# Side-chain swaps in a nanobody against a Myxococcales NTF2 family protein

Target, a nuclear transport factor 2 family protein from a Myxococcales bacterium: MPHDSSDLTALLDRVEALEAIEAIKRLKARYWYSCDQKDVEAVRACFADGVVEIDYDGPASTLQHRDELYDVFQELGCKPNIVEVHHGSAPQIERVDETHGTGVWGLVYDLIDTERKTMHRVGGYYHDRYERIDGAWKIRATRFRVVSVVALRYESEGDVKLLLAGNALPAPRQGD

Starting nanobody: EVQLVESGGGLVQAGGSLRLSCVASGITLDSFYLAWYRQPPGNERDWVATIFGIFKLYADSVKGRFTVSRDNAKNTLYLQMNSLEPEDTATYYCWDEDYDIWGQGTLVTVSS

Computed backbone of the complex, before any changes:
Amino acid sequence: MPHDSSDLTALLDRVEALEAIEAIKRLKARYWYSCDQKDVEAVRACFADGVVEIDYDGPASTLQHRDELYDVFQELGCKPNIVEVHHGSAPQIERVDETHGTGVWGLVYDLIDTERKTMHRVGGYYHDRYERIDGAWKIRATRFRVVSVVALRYESEGDVKLLLAGNALPAPRQGD
Amino acid sequence: EVQLVESGGGLVQAGGSLRLSCVASGITLDSFYLAWYRQPPGNERDWVATIFGIFKLYADSVKGRFTVSRDNAKNTLYLQMNSLEPEDTATYYCWDEDYDIWGQGTLVTVSS
Repeated sequence: MPHDSSDLTALLDRVEALEAIEAIKRLKARYWYSCDQKDVEAVRACFADGVVEIDYDGPASTLQHRDELYDVFQELGCKPNIVEVHHGSAPQIERVDETHGTGVWGLVYDLIDTERKTMHRVGGYYHDRYERIDGAWKIRATRFRVVSVVALRYESEGDVKLLLAGNALPAPRQGD
Repeated sequence: EVQLVESGGGLVQAGGSLRLSCVASGITLDSFYLAWYRQPPGNERDWVATIFGIFKLYADSVKGRFTVSRDNAKNTLYLQMNSLEPEDTATYYCWDEDYDIWGQGTLVTVSS
């Protein structure tokens, strides 16, 4: 009996680890979809309660509570002229223990501003930490670093201006 | 009527810090694409930092030392410059892509 009990415990741990990885994949996909759908409540629900860490290629932003995300999304993302889609890929997800996990994700992100007539394509990587809270996996920290960007202005047919490519800008026009 | 005004430049010793401000008047500084450039004496204007949406980009020469930020309530773009080096000596300009306008510049001189 001790040998059989030990085997069952090892199998259950392996199954739970795989289930955690799949749950984390669904969590991150739900986050991106919710951003694209401008569903601020669904976005908020992907984050852990309490202090969260959001670091998008600059000084780290530490929110005191996930509710602060309402203001961020209302000001930046929820405007009808902002059309965005997140394409995540290549997940590298690990369950650290029963309640902690990490993930690395690739991203290609398209943003169209229909009022300013701009298009941005951003490529980069997330480095996330996850926690399981009350049976559900949540984002505790998310860090994104830009690797590539192309930004264009499309004022009219045949009038496309390059604003940014990679981390080099074309020389700005000076009154001519 | 429509203008950007940079301020906060001056003389500072190497290793020091300065905070530049760019205040807009006649427009709201809510453009998706805002940038800082600098022109070293006798040289062409070089890109320093860009803020677009929630993203920030930095030239390799300033990454880790400079921080760009925006305060919409004050209609102001900031550039926090830390660990300044003599090579950072330049006139610093802000630029608003939507209006294609520049400020007058603010001079930063870093002495050894």

The site spans helix, strand and loop residues of the target. Initially, the binder's CDR2 meets a largely hydrophobic surface including target L76, Y109, V122 and F144, its framework covers target L169 and P172, and its acidic residues pair with target arginines. Numbering is sequential along each chain, without an antibody scheme.

All structures and binding effects here are computed predictions, not experimental results. Each mutant is compared with the baseline, the best design so far. Swaps are always in the binder.

## F to L at position 32, Y to F at position 33, F to L at position 52, K to R at position 56

F32 contacts target L111 and H120, Y33 contacts L169, F52 covers H120, V122 and V149, and K56 grazes Y56 and D57. Predicted binding is about unchanged, and the baseline stays. The mutant cannot be placed reliably, so contacts offer no explanation.

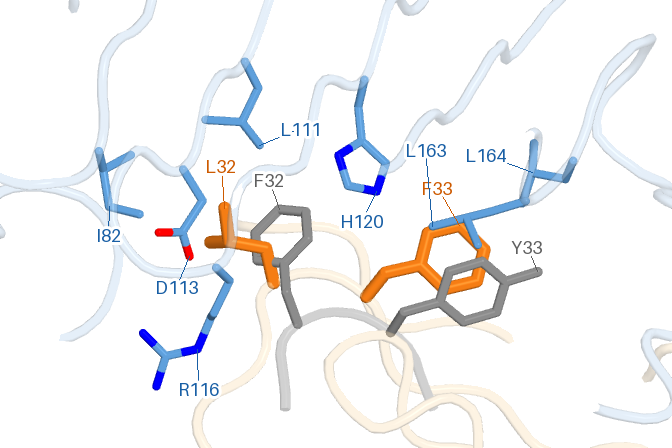
The swaps at 32 and 33 near target L111 and H120, with old side chains gray, new ones orange and target residues blue. Here and below, any dashes link polar atoms that lie close in one sampled model; the text goes by what most predictions agree on, which may be fewer bonds.

## T to Y at position 50, G to F at position 53, I to V at position 54, D to A at position 98

T50 skims target L169, G53 has no stable partner, I54 contacts Y56 and L76, and D98 forms a salt bridge with R116. The mutant comes out ahead in the prediction and becomes the baseline.

The pose shifts. Y50 hydrogen-bonds to target H120 and rests on L164 and L169, while F53 lies against L76, G77, I82, E84 and L111. V54 makes lighter contact, and A98 touches R116 without the bridge. Two new rings covering mostly nonpolar surface plausibly outweigh these losses, though neither is tested alone.

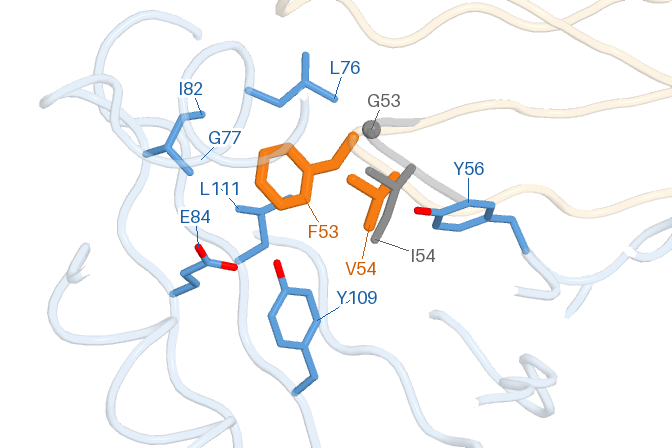
G to F at position 53 and I to V at position 54, beside target Y56, L76, I82 and L111.

## F to L at position 52, F to H at position 53, K to R at position 56

F52 covers target H120, V122 and V149, F53 occupies the L76–I82–L111 patch, and K56 brushes Y56, D57 and V146. This mutant scores level with the baseline and is not kept. L52 loses target V122 and H53 retains only L76 and L111, but R56 now leans on D57, which may compensate.

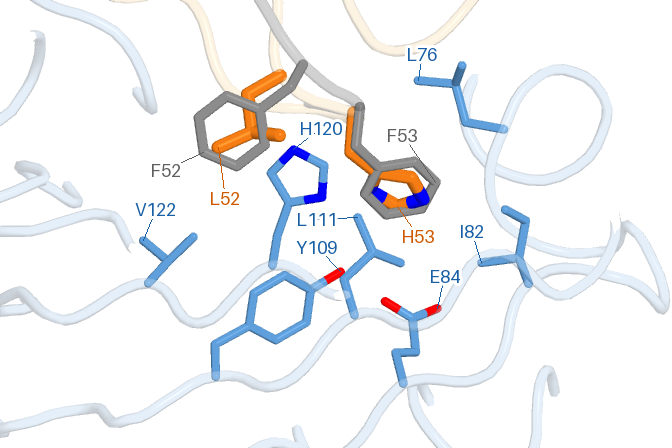
The swaps at 52 and 53, with target L76, L111, H120 and V122.

## S to T at position 31, F to P at position 32, Y to F at position 50, F to N at position 53

S31 and F32 graze target R116, Y50 hydrogen-bonds to H120, and F53 covers its hydrophobic patch. Predicted binding is weaker. T31 and N53 gain hydrogen bonds to target R116 and Y109, but P32 has no stable contact, F50 lacks the hydroxyl that reached H120, and N53 keeps only L111 of the patch. The new polar bonds apparently fail to repay the losses.

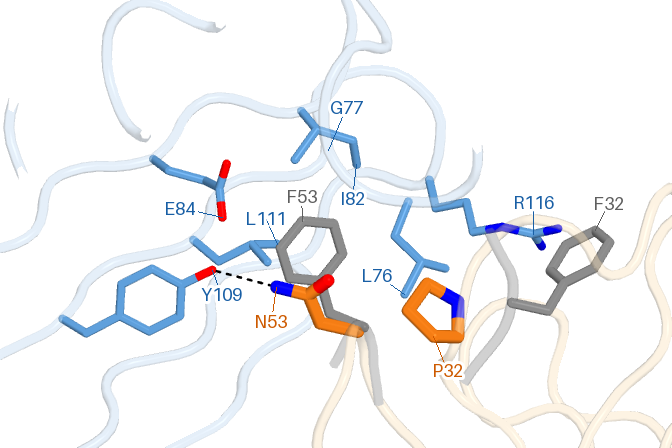
The swaps at 32 and 53, with target L76, Y109, L111 and R116.

## Y to D at position 33, K to R at position 56

Y33 rests on target R116 and H120, while K56 sits at the edge of the interface. The pair is predicted to boost binding and is carried forward. D33 forms a salt bridge with target R116, as does the binder's unchanged D96. Since R56 only brushes target D57, charge pairing is the likelier cause.

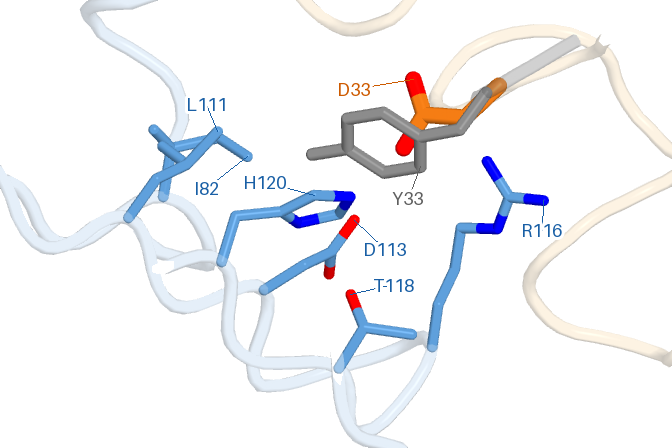
Y to D at position 33, near target R116 and H120.

## S to N at position 31, F to I at position 32, F to I at position 53

S31 touches target R116 and makes a backbone hydrogen bond with it, F32 grazes it, and F53 spans its patch. The mutant scores below the baseline. N31 keeps the bond and I32 remains peripheral. I53 reaches target L76, Y109 and L111 but loses G77, I82 and E84, suggesting that a branched chain fits less well than a flat ring.

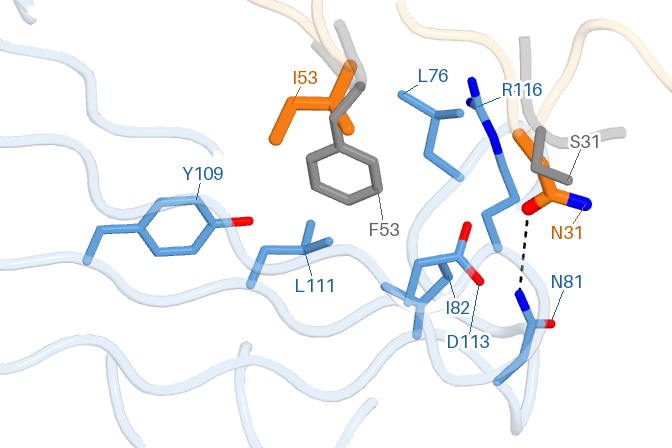
The swaps at 31 and 53, with target L76, Y109, L111 and R116.

## F to L at position 32, D to L at position 33

F32 lightly touches target R116, with which D33 is paired. These swaps are predicted to diminish binding. In a shifted pose, L32 contacts target I82 and L111, L33 skims H120 and L164, and binder D30 pairs with R116. Binder Y50 loses its bond to H120 and F55 leaves target Y109. The rearrangement may be costly, but neither swap can be singled out.

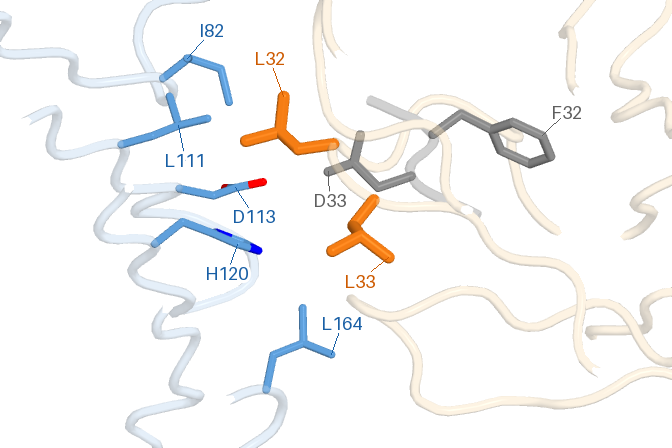
Leucine swaps at 32 and 33 near target I82, L111 and H120, with the old binder overlaid on the new pose.

## F to L at position 52, F to S at position 53

F52 covers target H120, V122 and V149, and F53 the neighboring patch. The mutant comes out behind in the prediction. L52 contacts target L111 and H120, while S53 barely reaches L76, Y109 and L111. A small polar side chain probably leaves this hydrophobic surface uncovered.

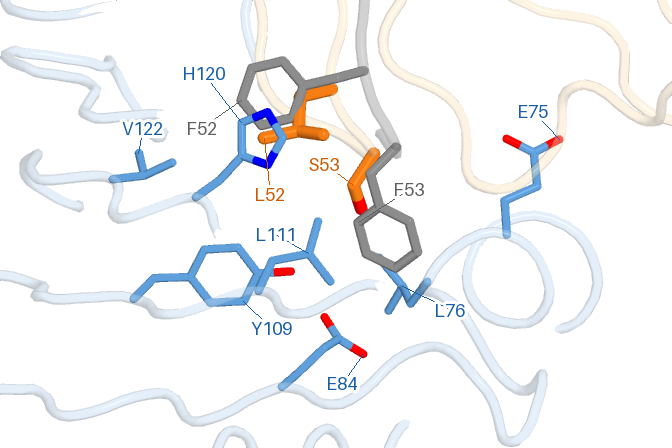
The swaps at 52 and 53, with target L76, Y109, L111 and H120.

## D to L at position 33, F to L at position 52, Y to I at position 99

D33 pairs with target R116, F52 covers H120, V122 and V149, and Y99 brushes R116 and R153. Predicted binding is stronger, making this the new baseline.

L52 keeps all three partners, while L33 and I99 touch the target only lightly. Elsewhere, binder D30 pairs with R116 and F32 settles on I82 and L111, although F53 gives up I82 and E84 and Y50 loses its H120 bond. The benefit may come from repositioning CDR1. Leucines at 33 and 52 each appeared in lower-scoring mutants, so context seems to matter.

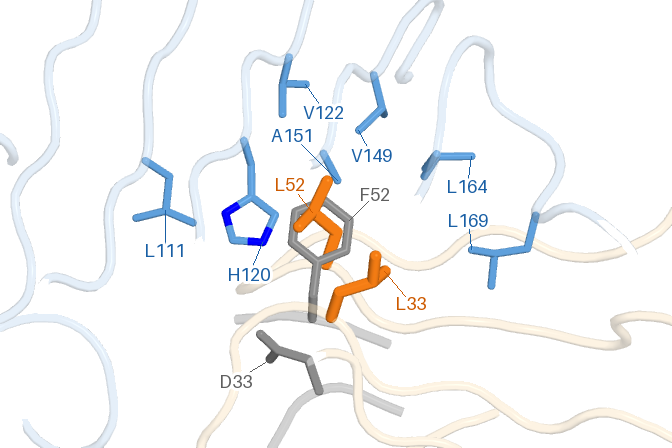
Leucine swaps at 33 and 52, with target H120, V122, V149 and L164.

## T to Q at position 28, D to W at position 30, F to M at position 32, A to E at position 98

T28 grazes target R116, D30 pairs with K79 and R116, F32 covers I82, L111, D113 and H120, and A98 touches R116. The mutant scores far below the baseline. Q28 has no stable partner, W30 retains just a backbone bond to R116, and M32 keeps only I82 and L111. E98 gains a bridge to target R153, apparently too little to replace CDR1's charge pairs and ring.

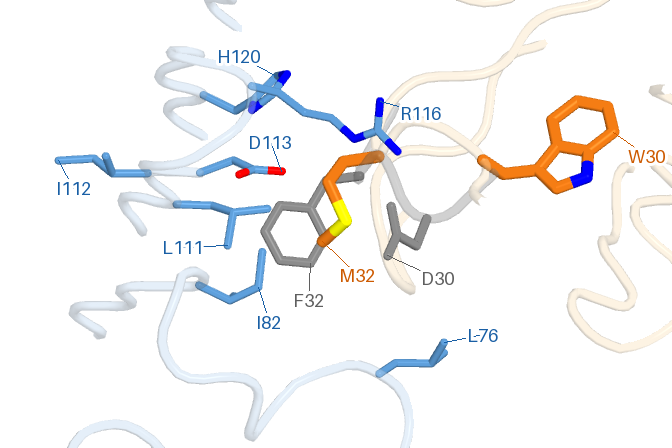
The swaps at 30 and 32, with target I82, L111 and R116.

## Y to K at position 58, E to Y at position 97

Y58 leans on target D57. E97 contacts T118 and hydrogen-bonds to H120 and, through backbone, R153. Predicted binding is much weaker. K58 finds no stable partner despite its positive charge, whereas Y97 keeps the old contacts and adds more. Binder R56 loses its backbone bond to target Y56 and F32 loses I82 and D113, but the contacts hardly explain so large a drop.

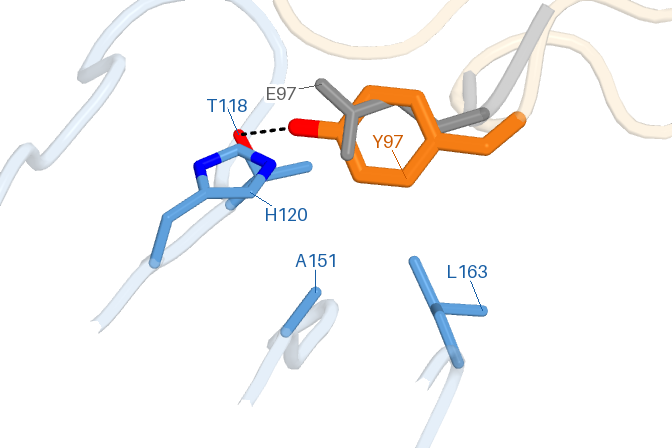
E to Y at position 97, with target T118, H120 and L163.

## L to F at position 33, Y to T at position 50

L33 skims target H120, A151, L164 and L169. Y50 rests on L164, N167 and L169 and hydrogen-bonds to the N167 backbone. The mutant falls far behind in the prediction. F33 makes firmer contact, but T50 only brushes L169, and binder W47 and W95 lose target A168 and L169, respectively. Threonine is probably too short to hold this loop.

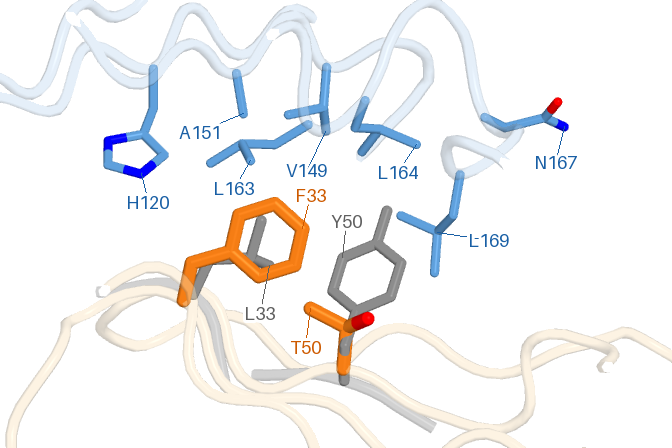
The swaps at 33 and 50, with target H120, L164, N167 and L169.

## F to Y at position 32, L to M at position 33, Y to H at position 58, A to L at position 98

F32 covers target I82, L111, D113 and H120, L33 makes light contacts, Y58 meets D57, and A98 meets R116. Together the swaps are predicted to diminish binding sharply. Y32 loses H120, H58 loosens from D57, and binder D30 loses target K79. M33 gains firmer contact with L169 and L98 adds R153, but their bulk may unsettle neighbors.

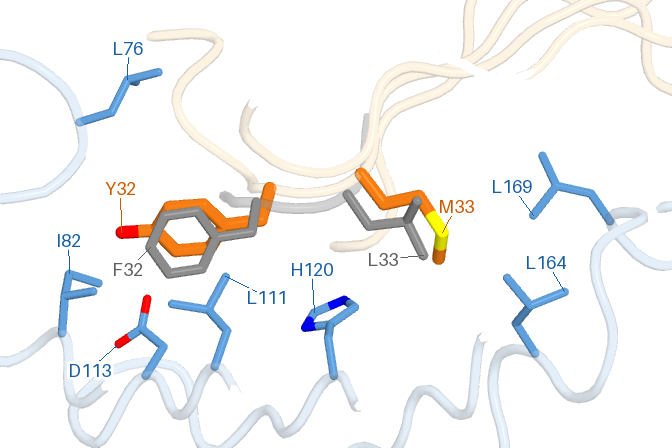
The swaps at 32 and 33, with target I82, L111, H120 and L169.

## L to N at position 52, F to L at position 55

L52 covers target H120, V122 and V149, and F55 sits among Y56, Y109, F144 and V146. This mutant scores far lower. N52 has no stable contact and L55 loses Y109. An amide likely suits the valines poorly, and leucine offers less surface to the aromatic cluster.

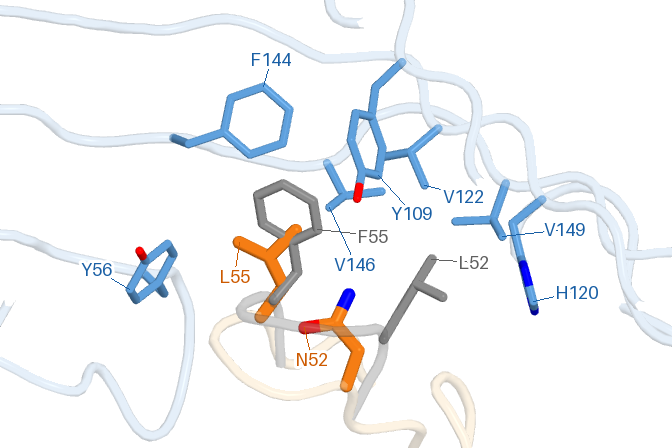
The swaps at 52 and 55, with target Y109, V122, F144 and V149.

## R to T at position 56, A to D at position 98, I to Y at position 99

R56 leans on target D57 and shares a backbone hydrogen bond with Y56, A98 touches R116, and I99 grazes R153. Predicted binding drops steeply. T56 keeps the backbone bond and adds one to D57, D98 regains its R116 bridge, and Y99 brushes R116. These contacts do not explain the result, though binder F32 again loses I82 and D113.

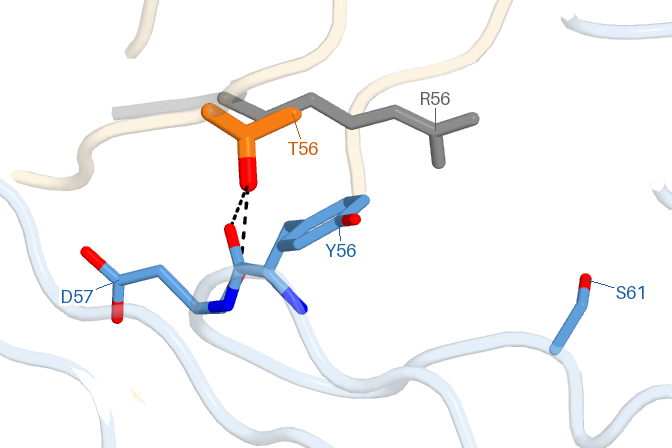
R to T at position 56, with target Y56 and D57.

## L to A at position 57, I to L at position 99

L57 rests on target V146, and I99 skims R153. The mutant comes out far behind in the prediction. A57 barely reaches V146, L99 has no stable contact, and binder F32 and Y50 lose partners. Shortening residue 57 may remove support for CDR2, though the swaps are not separated.

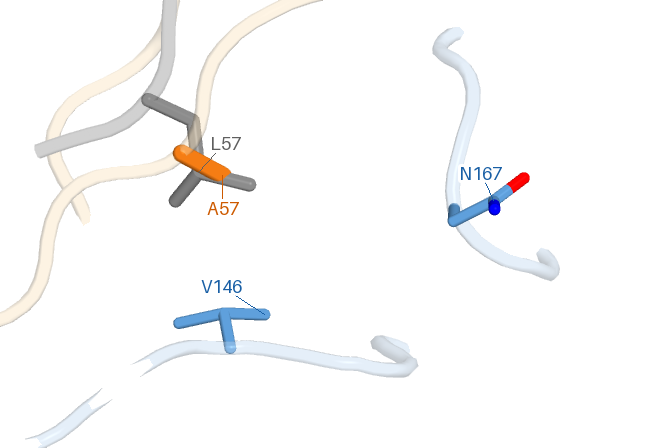
L to A at position 57, with target V146 and N167.

## The final design

The best design carries L33, Y50, L52, F53, V54, R56, A98 and I99. Its predicted binding is far stronger than the start's, with moderate confidence in the modelled interface.

Final sequence: EVQLVESGGGLVQAGGSLRLSCVASGITLDSFLLAWYRQPPGNERDWVAYILFVFRLYADSVKGRFTVSRDNAKNTLYLQMNSLEPEDTATYYCWDEAIDIWGQGTLVTVSS

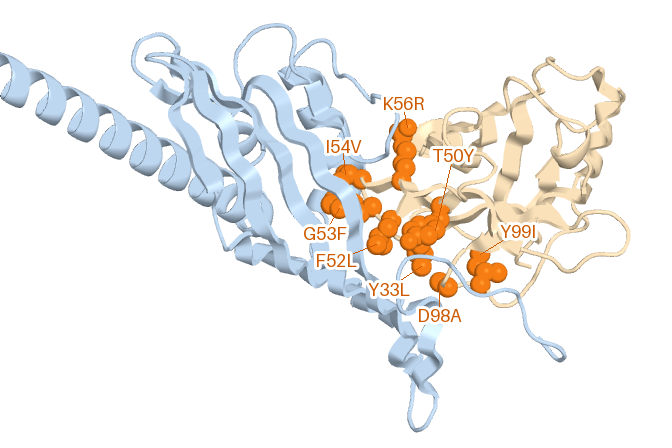
The final complex, with the target pale blue, the binder pale orange and changed side chains as orange spheres.

## What this target wants

The predictions favor a hydrophobic CDR2: F53 on target L76 and L111, F55 among Y56, Y109 and F144, leucine or phenylalanine at 52 over V122 and V149, and L57 on V146. Binder Y50 holds the target's N167–L169 loop alongside framework Y37 and W47, while F32 covers I82, L111 and H120. Around these, the predictions favor acids at binder positions 30 and 100, facing target K79 and R116, and R153 and K161, respectively. Binder E97 hydrogen-bonds to H120.

They disfavor small or polar replacements at 50, 52, 53 and 57, although histidine at 53 is tolerated in one combination. Mutants replacing F32, Y58 or A98 never come out ahead, and an extra salt bridge or hydrogen bond does not guarantee a predicted gain. Because every mutant combines swaps, these preferences remain inferences.